# Nanobody designs against phage tail assembly chaperone protein E

The target was phage tail assembly chaperone protein E (or 41 or 14), possibly a single domain of it.

Target sequence: MAFRLSKTRTFTATVHVGEESFVATFRALPDAQLSEFDAPGAETQKSFLRRVIAGLDGLLDDQDLPLGFSRELLEDLLDYSDLRVAMLGAYHTGFYRAKAGN

Starting nanobody, numbered sequentially along the chain: EVQLVESGGGLVQPGGSLRLSCAASGYDFSNNWMGWYRQAPGKGREFVAAISYGEFTTYADSVKGRFTISRDNSKNTVYLQMNSLRAEDTAVYYCAALESYRNRFTYWGQGTQVTVSS

Co-folded model of the target and the binder:
Amino acid sequence: MAFRLSKTRTFTATVHVGEESFVATFRALPDAQLSEFDAPGAETQKSFLRRVIAGLDGLLDDQDLPLGFSRELLEDLLDYSDLRVAMLGAYHTGFYRAKAGN
Amino acid sequence: EVQLVESGGGLVQPGGSLRLSCAASGYDFSNNWMGWYRQAPGKGREFVAAISYGEFTTYADSVKGRFTISRDNSKNTVYLQMNSLRAEDTAVYYCAALESYRNRFTYWGQGTQVTVSS
């Protein structure tokens, strides 16, 4: 089957936080867009994740009730450095596999 | 328009089983949760179980190990398998769908009666 290069490519990856996990849907950025995210620091990490996260699944509140994907939920997650690092790791691993396997 | 239609309720003896179904239409299932609540006579609605599009699940403590929620995304249908039923499970069971921007279940079906008695 032929490969279709769509304008928007997405992939899913599991984000591991200790013993827990959730799933993120990421937009795969082409290399030409990565240079704008070279600066170190939390704001660059947040800007990148805002750009690439298209969905979040499997999140619960502290009473085990569902949390639906929203901009507000994403911002809550981005405010924690361990969650940012976990999501960045999941992006890198998932993107590299999709890029390499293509 | 969002519509949720429950089926599968009925009368069953203690220890028995029932399977509830909820067919949904007009609802965007992407990144959203569906679930079940129940309401016994004279009581408020109580959370039972929920399942996400990616099949993550959560259950109320009172039903863990006895009830199993599942979904068939090709049919836009959510199921609740209820085993080892007890008299305290008697209630009207409501299918519900989460509205992410409000972060609460805002869409509801009309309910299906489950009665557990000898």
């Amino acid at each position: 089957m032929a490969f279709r290069l769509s304008k928007t490519r997405t992939f899913t990856a599991t984000v591991h936080v200790g013993e827990e996990s959730f799933v993120a849907t990421f937009r795969a950025l082409p290399d030409a867009q990565l240079s704008e995210f070279d600066a170190p620091g939390a704001e660059t990490q947040k800007s990148f994740l805002r750009r690439v996260i298209a969905g979040l699944d499997g999140l619960l509140d502290d009473q085990d009730l569902p949390l639906g994907f929203s901009r507000e939920l994403l911002e809550d997650l981005l405010d924690y450095s361990d969650l940012r690092v976990a999501m960045l790791g999941a992006y890198h691993t998932g993107f590299y596999r999709a890029k390499a396997g293509n | 328009e969002v519509q949720l239609v429950e089926s599968g309720g009925g009368l069953v003896q203690p220890g028995g089983s029932l399977r509830l179904s909820c067919a949904a239409s007009g609802y965007d299932f992407s990144n959203n949760w569906m679930g079940w609540y129940r309401q016994a006579p004279g009581k408020g609605r109580e959370f039972v179980a929920a399942i996400s599009y990616g099949e993550f699940t959560t259950y109320a403590d009172s039903v863990k190990g006895r009830f199993t929620i599942s979904r068939d995304n090709s049919k836009n249908t959510v199921y609740l398998q209820m085993n080892s039923l007890r008299a305290e499970d008697t209630a009207v069971y409501y299918c519900a769908a989460l509205e992410s921007y409000r972060n609460r279940f805002t869409y509801w079906g009309q309910g299906t009666q489950v009665t557990v008695s000898s």

All structures and changes in binding came from computational predictions, and none was measured experimentally.

## 1. N103L

The replacement N103L in CDR3 scored far below the starting sequence. Binder N103 had rested against target L67 and hydrogen-bonded to the backbone of target G68. A leucine side chain cannot make that bond, which may explain the drop, although this design could not be placed reliably on the target. The starting nanobody remained the parent sequence.

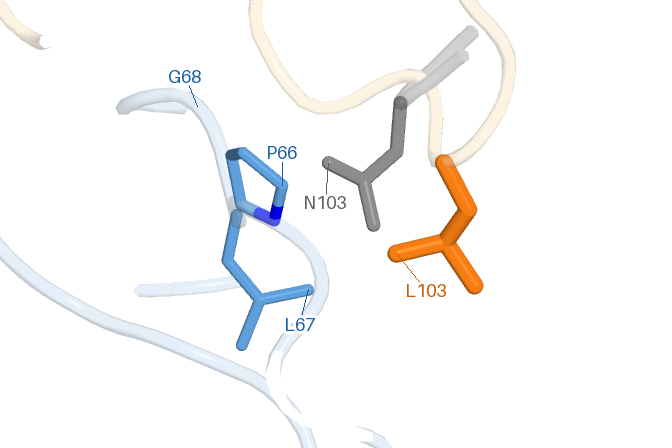
N103L beside target P66, L67 and G68, with the old side chain in gray, the new one in orange and target residues in blue. These views use one predicted model apiece and draw its polar contacts as dashes; the text goes by what most predictions agree on, which may be fewer bonds.

## 2. N31Y, S52A, F56S

Together, N31Y, S52A and F56S were predicted to impair binding severely, and they were discarded. In CDR1, N31 had only grazed target A54, G55, L56 and F69. In CDR2, S52 had hydrogen-bonded to target D57, while F56 covered target V23, D57 and G58. No dependable complex emerged. Losing the hydroxyl, losing the ring or adding bulk at position 31 could each have contributed.

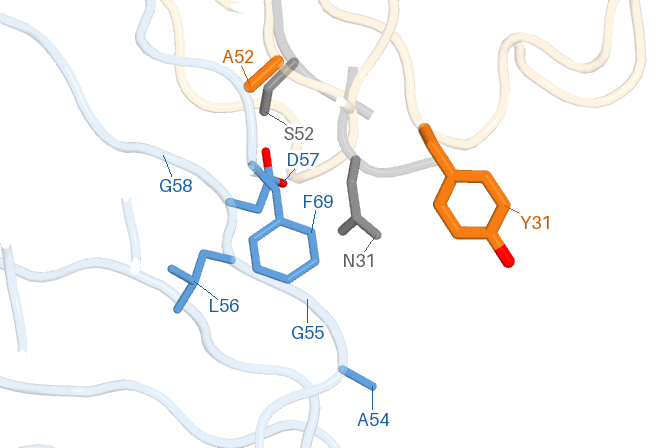
N31Y and S52A, overlaid on the earlier design's pose, near target A54 through G58 and F69.

## 3. F56K

With F56K alone, predicted affinity was lower, so the parent sequence stood. The binder's ring had lain across target V23, D57 and G58, where a strand runs into a loop. Lysine might have been expected to pair with the acidic D57, but the binding geometry became uncertain. A flat, nonpolar side chain probably suited this patch better than a flexible, charged one.

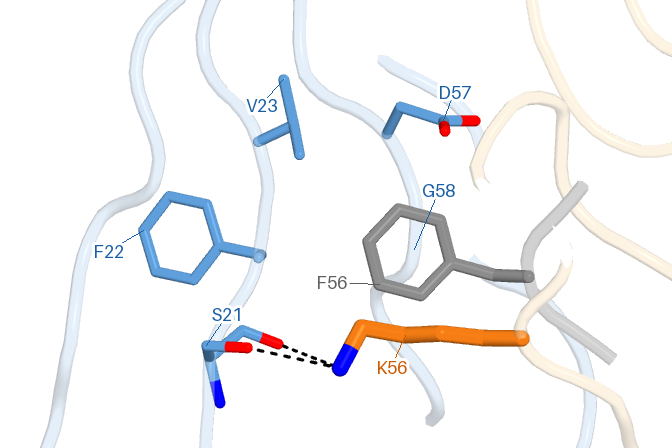
F56K with target S21, F22, V23, D57 and G58.

## 4. N31Q

Predicted affinity increased with N31Q. Whereas the binder's asparagine had merely brushed target A54, G55, L56 and F69, glutamine settled against G55. Its extra methylene group may have given the same amide enough reach to meet the strand. Elsewhere, binder L98 loosened its contact with target P66. This design became the parent sequence.

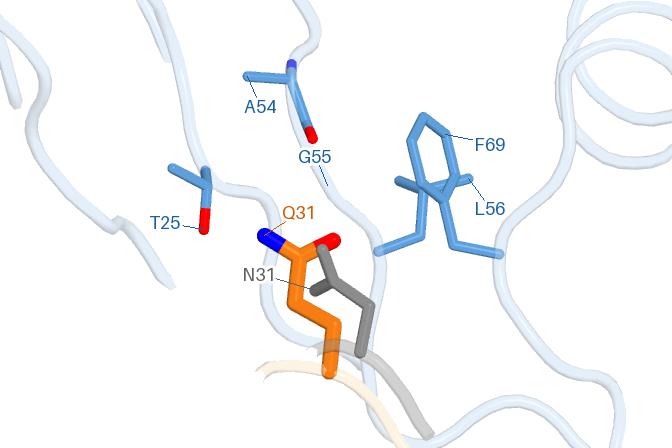
N31Q among target T25, A54, G55, L56 and F69.

## 5. Y53F, G54F, S100N

The design combining Y53F, G54F and S100N scored above the parent sequence and took its place. In CDR2, F54 kept the glycine's backbone hydrogen bond to target D57 and laid a ring against target T12, V23 and D57. Binder F53 made its own backbone bond to D57, which the tyrosine had hardly reached. In CDR3, S100 had touched target G68, whereas N100 leaned on target F69 and bonded to its backbone.

Binder W33 also gained a hydrogen bond to the backbone of target L67, and binder F56 traded contact with target D57 for S21. Covering more of the strand surface was a plausible source of the gain, but the three replacements were not separated.

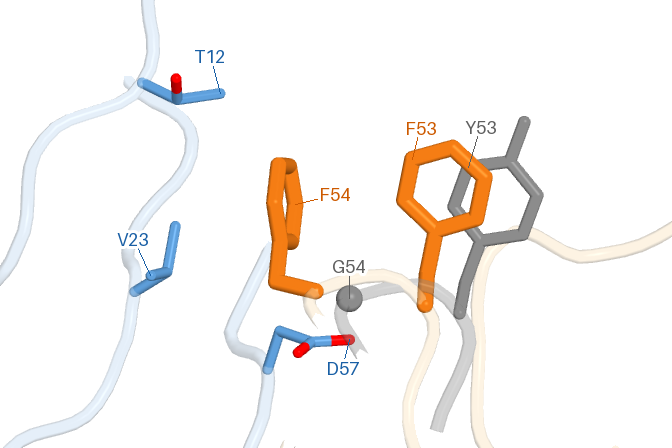
G54F and Y53F next to target T12, V23 and D57.

## 6. L98F, Y101S

The CDR3 pair L98F and Y101S was predicted to improve binding, and both were carried into the parent sequence. Binder L98 had made only glancing contact with target P66 and G68, while F98 lay along P66, L67 and G68. Binder Y101 had contacted target F69 and S70 and shared a backbone hydrogen bond with F69, but S101 had no lasting partner. An aromatic face fits well against proline and the exposed backbone at glycine, so the gain at position 98 may have outweighed the contacts lost at 101. Neither replacement was tested alone.

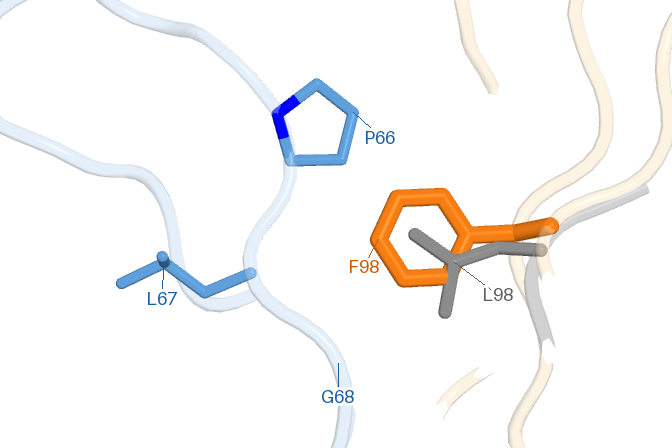
L98F alongside target P66, L67 and G68.

## 7. F54L, T58L, F98G

Predicted affinity decreased sharply with F54L, T58L and F98G, and none was kept. The binder lost the rings that had met the target strands and the P66 to G68 loop segment. Binder T58 had sat against target L60 and P66 while hydrogen-bonding to the backbone of D64, a bond that a leucine side chain cannot supply. The model gave no trustworthy arrangement, and the three effects could not be disentangled.

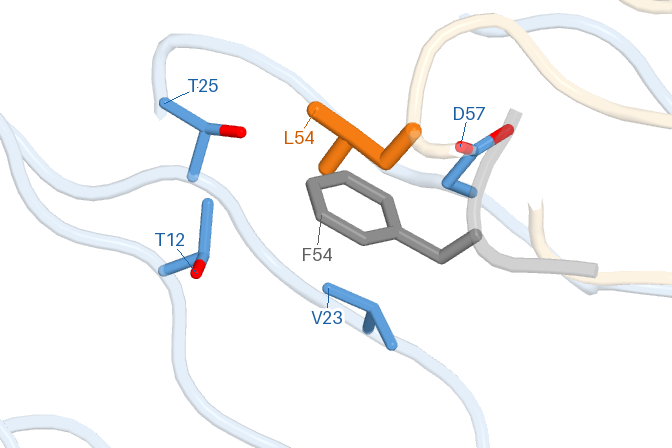
F54L with target T12, V23, T25 and D57.

## 8. N32F, F54L, T58S

A design carrying N32F, F54L and T58S scored far below the parent sequence and was dropped. Binder N32 had no persistent target contact, so a ring there might have disturbed CDR1 itself. Leucine at 54 offered less flat surface to target T12 and V23. Serine at 58 retained a hydroxyl but lacked the methyl group that may have helped threonine fit against target L60 and P66. These remained guesses, because the binder's placement was unresolved.

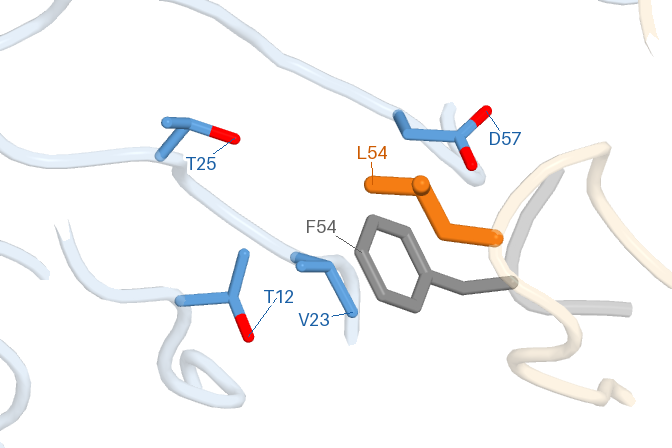
Target T12, V23, T25 and D57 around the binder's F54L replacement.

## 9. N100M

N100M was predicted to impair binding. In the parent sequence, binder N100 now rested on target G68, and methionine touched the same residue, so the contacts did not explain the difference. A small polar side chain may simply have suited this part of CDR3 better. Asparagine was retained.

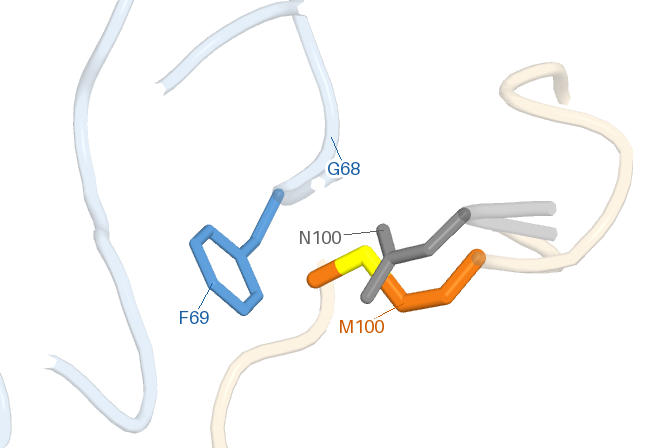
N100M near target G68 and F69.

## 10. S52E, F98S, N103S

For S52E, F98S and N103S together, predicted affinity was much lower, leaving the parent sequence unchanged. Glutamate put a negative charge where binder S52 had bonded to target D57, inviting repulsion. The serines removed the ring lying along target P66 to G68 and the amide bonded to the G68 backbone. No reliable binding mode was found, consistent with damage to either the CDR2 or the CDR3 contacts, or to both.

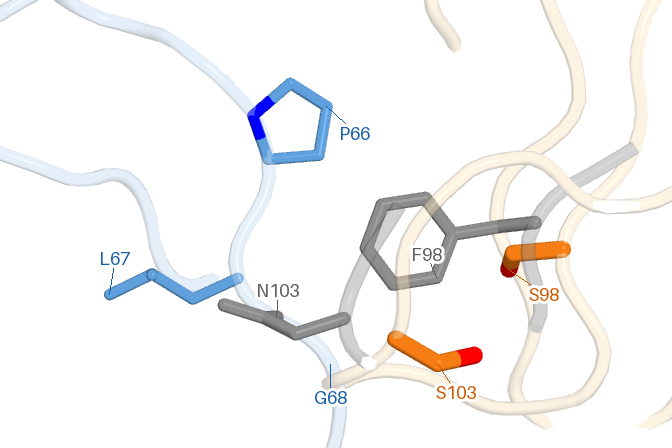
F98S and N103S, superimposed on the earlier design's pose, with target P66, L67 and G68.

## 11. F53Q, F56Y, F98P

Introducing F53Q, F56Y and F98P greatly decreased predicted affinity, and the design was set aside. Binder F53 had bonded to target D57 through its backbone, which glutamine could in principle also do. Tyrosine at 56 added a hydroxyl to a ring that had nestled against target S21, F22, V23 and G58. Proline at 98 removed the aromatic contact with the target loop and may have distorted CDR3. The complex was too uncertain to distinguish these possibilities.

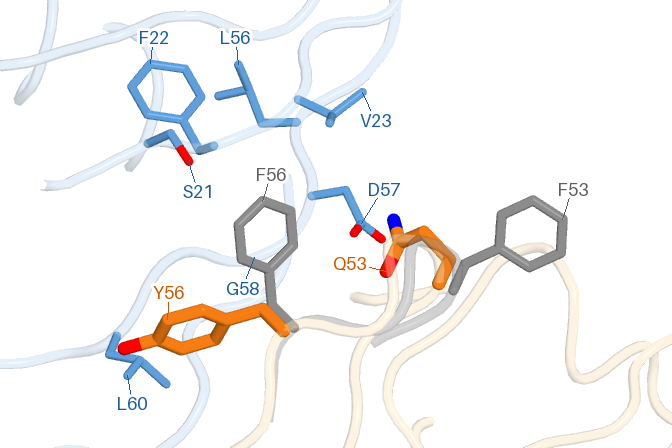
F56Y and F53Q, placed on the earlier design's pose, with target S21 through V23, L56 through G58, and L60.

## 12. Q31N, E55G, F98E

The combination of Q31N, E55G and F98E scored far below the parent sequence and was not pursued. Binder Q31 had by now formed a hydrogen bond to target T25, which the shorter asparagine might not reach. Binder E55 had no consistent partner, though glycine could have loosened CDR2. Glutamate at 98 brought a charge to the largely nonpolar target segment P66 to G68. The new contacts could not be modelled with confidence.

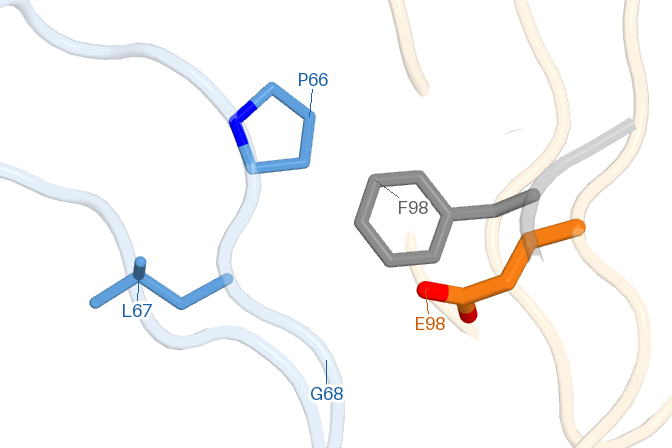
F98E, overlaid on the earlier design's pose, beside target P66, L67 and G68.

## 13. F54Y, F98Y

Predicted affinity was essentially unchanged by F54Y and F98Y. Binder Y54 kept the contacts with target V23 and D57, including the backbone bond, but lost T12. Binder Y98 gave up target P66 and L67, stayed against G68 and hydrogen-bonded to its backbone, while binder N103 lost its own bond to G68. Both sites appeared to tolerate a similar aromatic ring. With no gain, the parent sequence kept its phenylalanines.

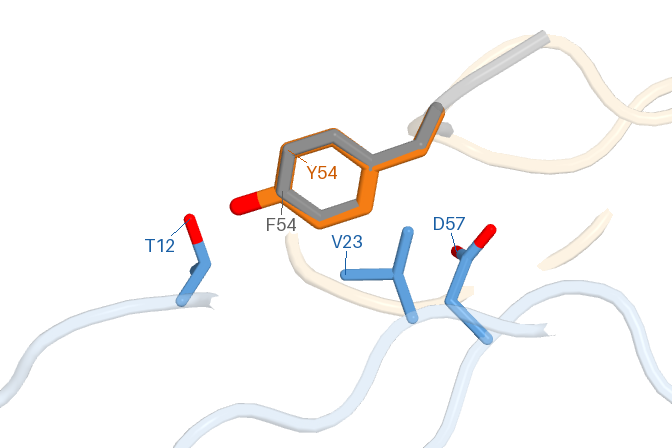
F54Y with target T12, V23 and D57.

## 14. W33A, S52N, F54H

W33A, S52N and F54H were jointly predicted to impair binding heavily and were rejected. In CDR1, W33 had spanned target G58, L60 and P66 and bonded to the L67 backbone, roles that alanine was too small to fill. The other replacements altered the side chain bonded to target D57 and put a more polar ring at the site facing target T12 and V23. The design had no well-defined position on the target.

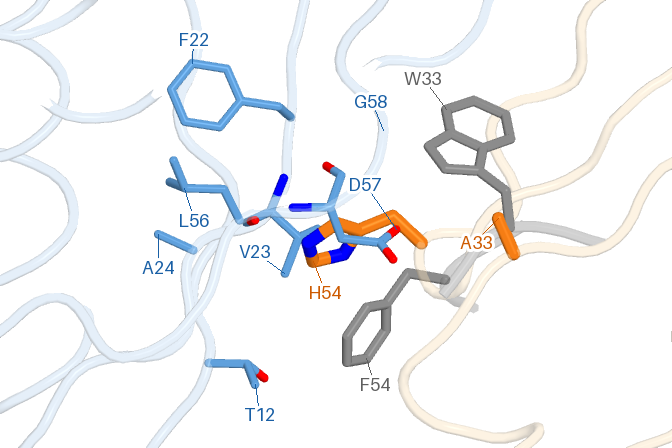
W33A and F54H, mapped onto the earlier design's pose, with target T12, F22 through A24, and L56 through G58.

## 15. F98Y

On its own, F98Y scored about level with the parent sequence, which was retained. As in design 13, the tyrosine touched target G68 and bonded to its backbone, while the contacts with target P66 and L67 and the bond from binder N103 disappeared. The new hydrogen bond may have roughly offset those losses.

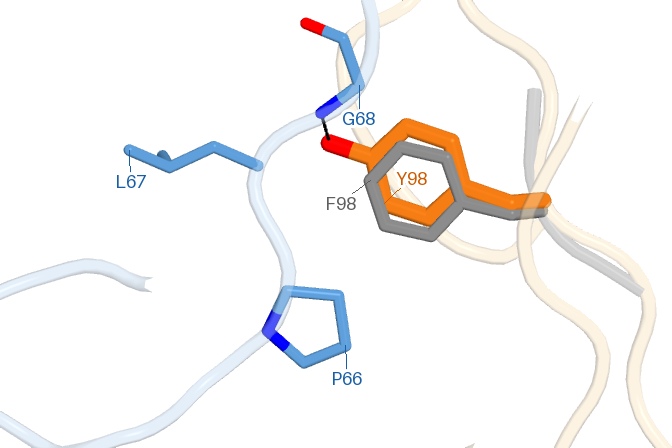
F98Y next to target P66, L67 and G68.

## 16. F98R

Predicted affinity was far lower with F98R, so phenylalanine stayed. Arginine reached target G68 but no longer P66 or L67. In addition, binder N100 lost contact with G68 and binder N103 lost its hydrogen bond there. Tyrosine had shed most of the same contacts without penalty, but it had kept an aromatic ring, added a bond and left N100 in place. A long, charged side chain apparently offered no such compensation.

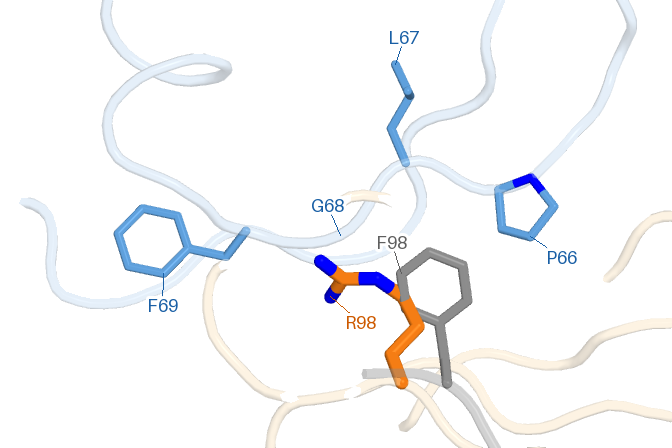
F98R with target P66 through F69.

## 17. W33V

The single replacement W33V caused a large decrease in predicted affinity and was not adopted. Valine is hydrophobic, but it lacks both the breadth to cover target G58, L60 and P66 and the indole NH available to bond to the L67 backbone. The binder could no longer be positioned reliably, suggesting that hydrophobicity alone was insufficient here.

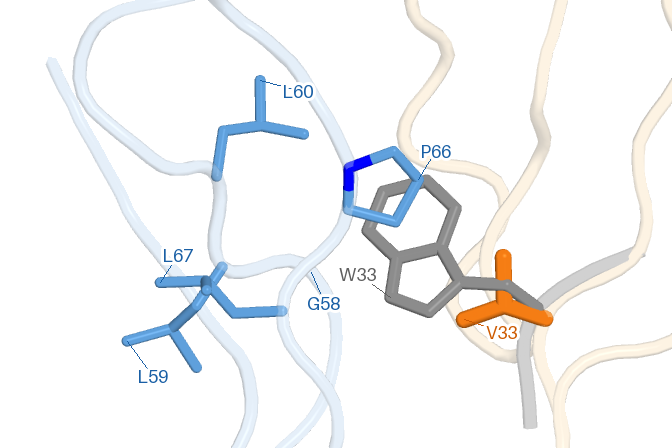
W33V, superimposed on the earlier design's pose, with target G58, L59, L60, P66 and L67.

## 18. S52D, F54L, F105Y

With S52D, F54L and F105Y, the design scored far below the parent sequence and was discarded. Aspartate at 52 swapped a hydrogen-bond donor to target D57 for a like charge, and leucine at 54 removed the ring over target T12 and V23. Tyrosine at 105 added polarity to a CDR3 residue that had touched target P66. No convincing complex was obtained. Every design containing F54L fared poorly, but each also carried other replacements.

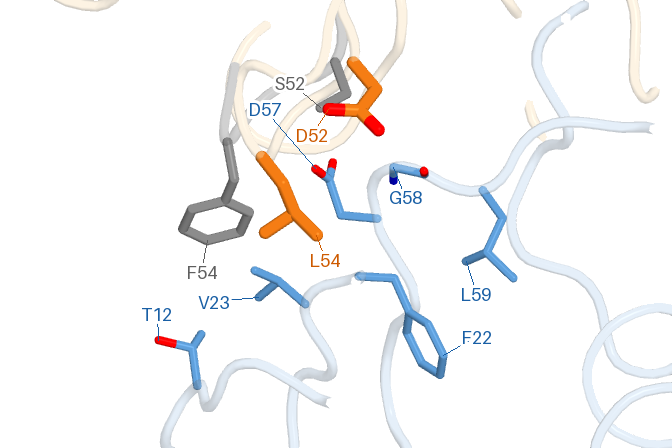
F54L and S52D, placed on the earlier design's pose, near target T12, F22, V23 and D57 through L59.

## 19. S52N, F98R

Pairing S52N with F98R was predicted to impair binding greatly, and the parent sequence was kept. The replacements affected the hydrogen bond to target D57 and the ring along target P66 to G68, and the resulting orientation was uncertain. Because F98R alone had already been very costly, this design said little about asparagine at 52.

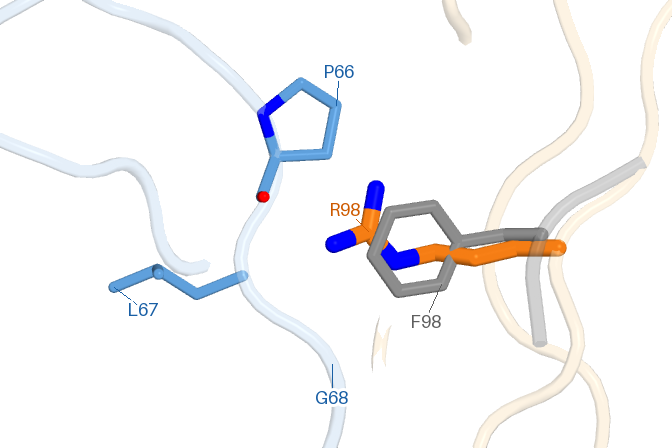
F98R beside target P66, L67 and G68.

## The best design

Design 6 was the best overall, carrying N31Q, Y53F, G54F, L98F, S100N and Y101S. Its predicted affinity was far higher than that of the starting nanobody, and its interface was modelled with confidence.

Final sequence: EVQLVESGGGLVQPGGSLRLSCAASGYDFSQNWMGWYRQAPGKGREFVAAISFFEFTTYADSVKGRFTISRDNSKNTVYLQMNSLRAEDTAVYYCAAFENSRNRFTYWGQGTQVTVSS

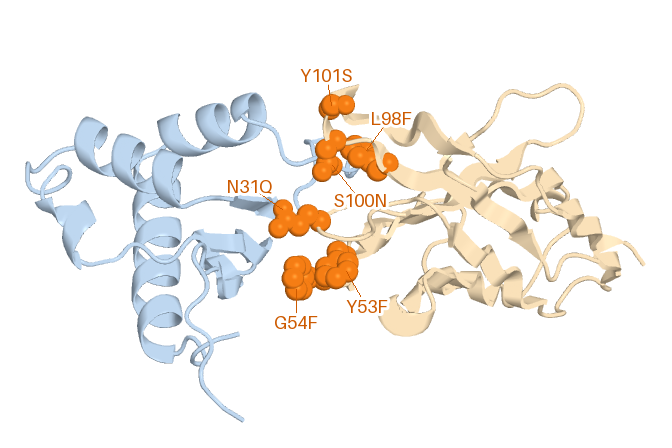
The whole final complex, with the target in pale blue, the binder in pale orange and side chains that differ from the start as orange spheres.

## What the predictions favored

Along the target loop from G58 to G68, the predictions favored aromatic side chains gathered around P66, supplied by binder W33, F98 and F105. Single replacements supported tryptophan at 33 and either phenylalanine or tyrosine at 98. Binder W33, T58 and N103 hydrogen-bonded to the loop's backbone at L67, D64 and G68, respectively. Framework F47 contacted target L65 but was never varied.

On the target strands, the favored binder placed rings at 54 and 56 around target V23 and a glutamine at 31 within reach of target T25. Target D57 was held by the small hydroxyl side chain of binder S52 and by the backbone of binder positions 53 and 54.

The clearest things to avoid in the binder were valine at 33, a positive charge at 56 or 98, and nonpolar chains in place of the asparagines at 100 and 103. Replacing S52 or T58, or putting leucine or histidine at 54, was disfavored only in combinations, so that evidence was weaker. Overall, the predictions favored broad rings over the target's nonpolar patches, with neutral polar groups meeting its exposed backbone and D57.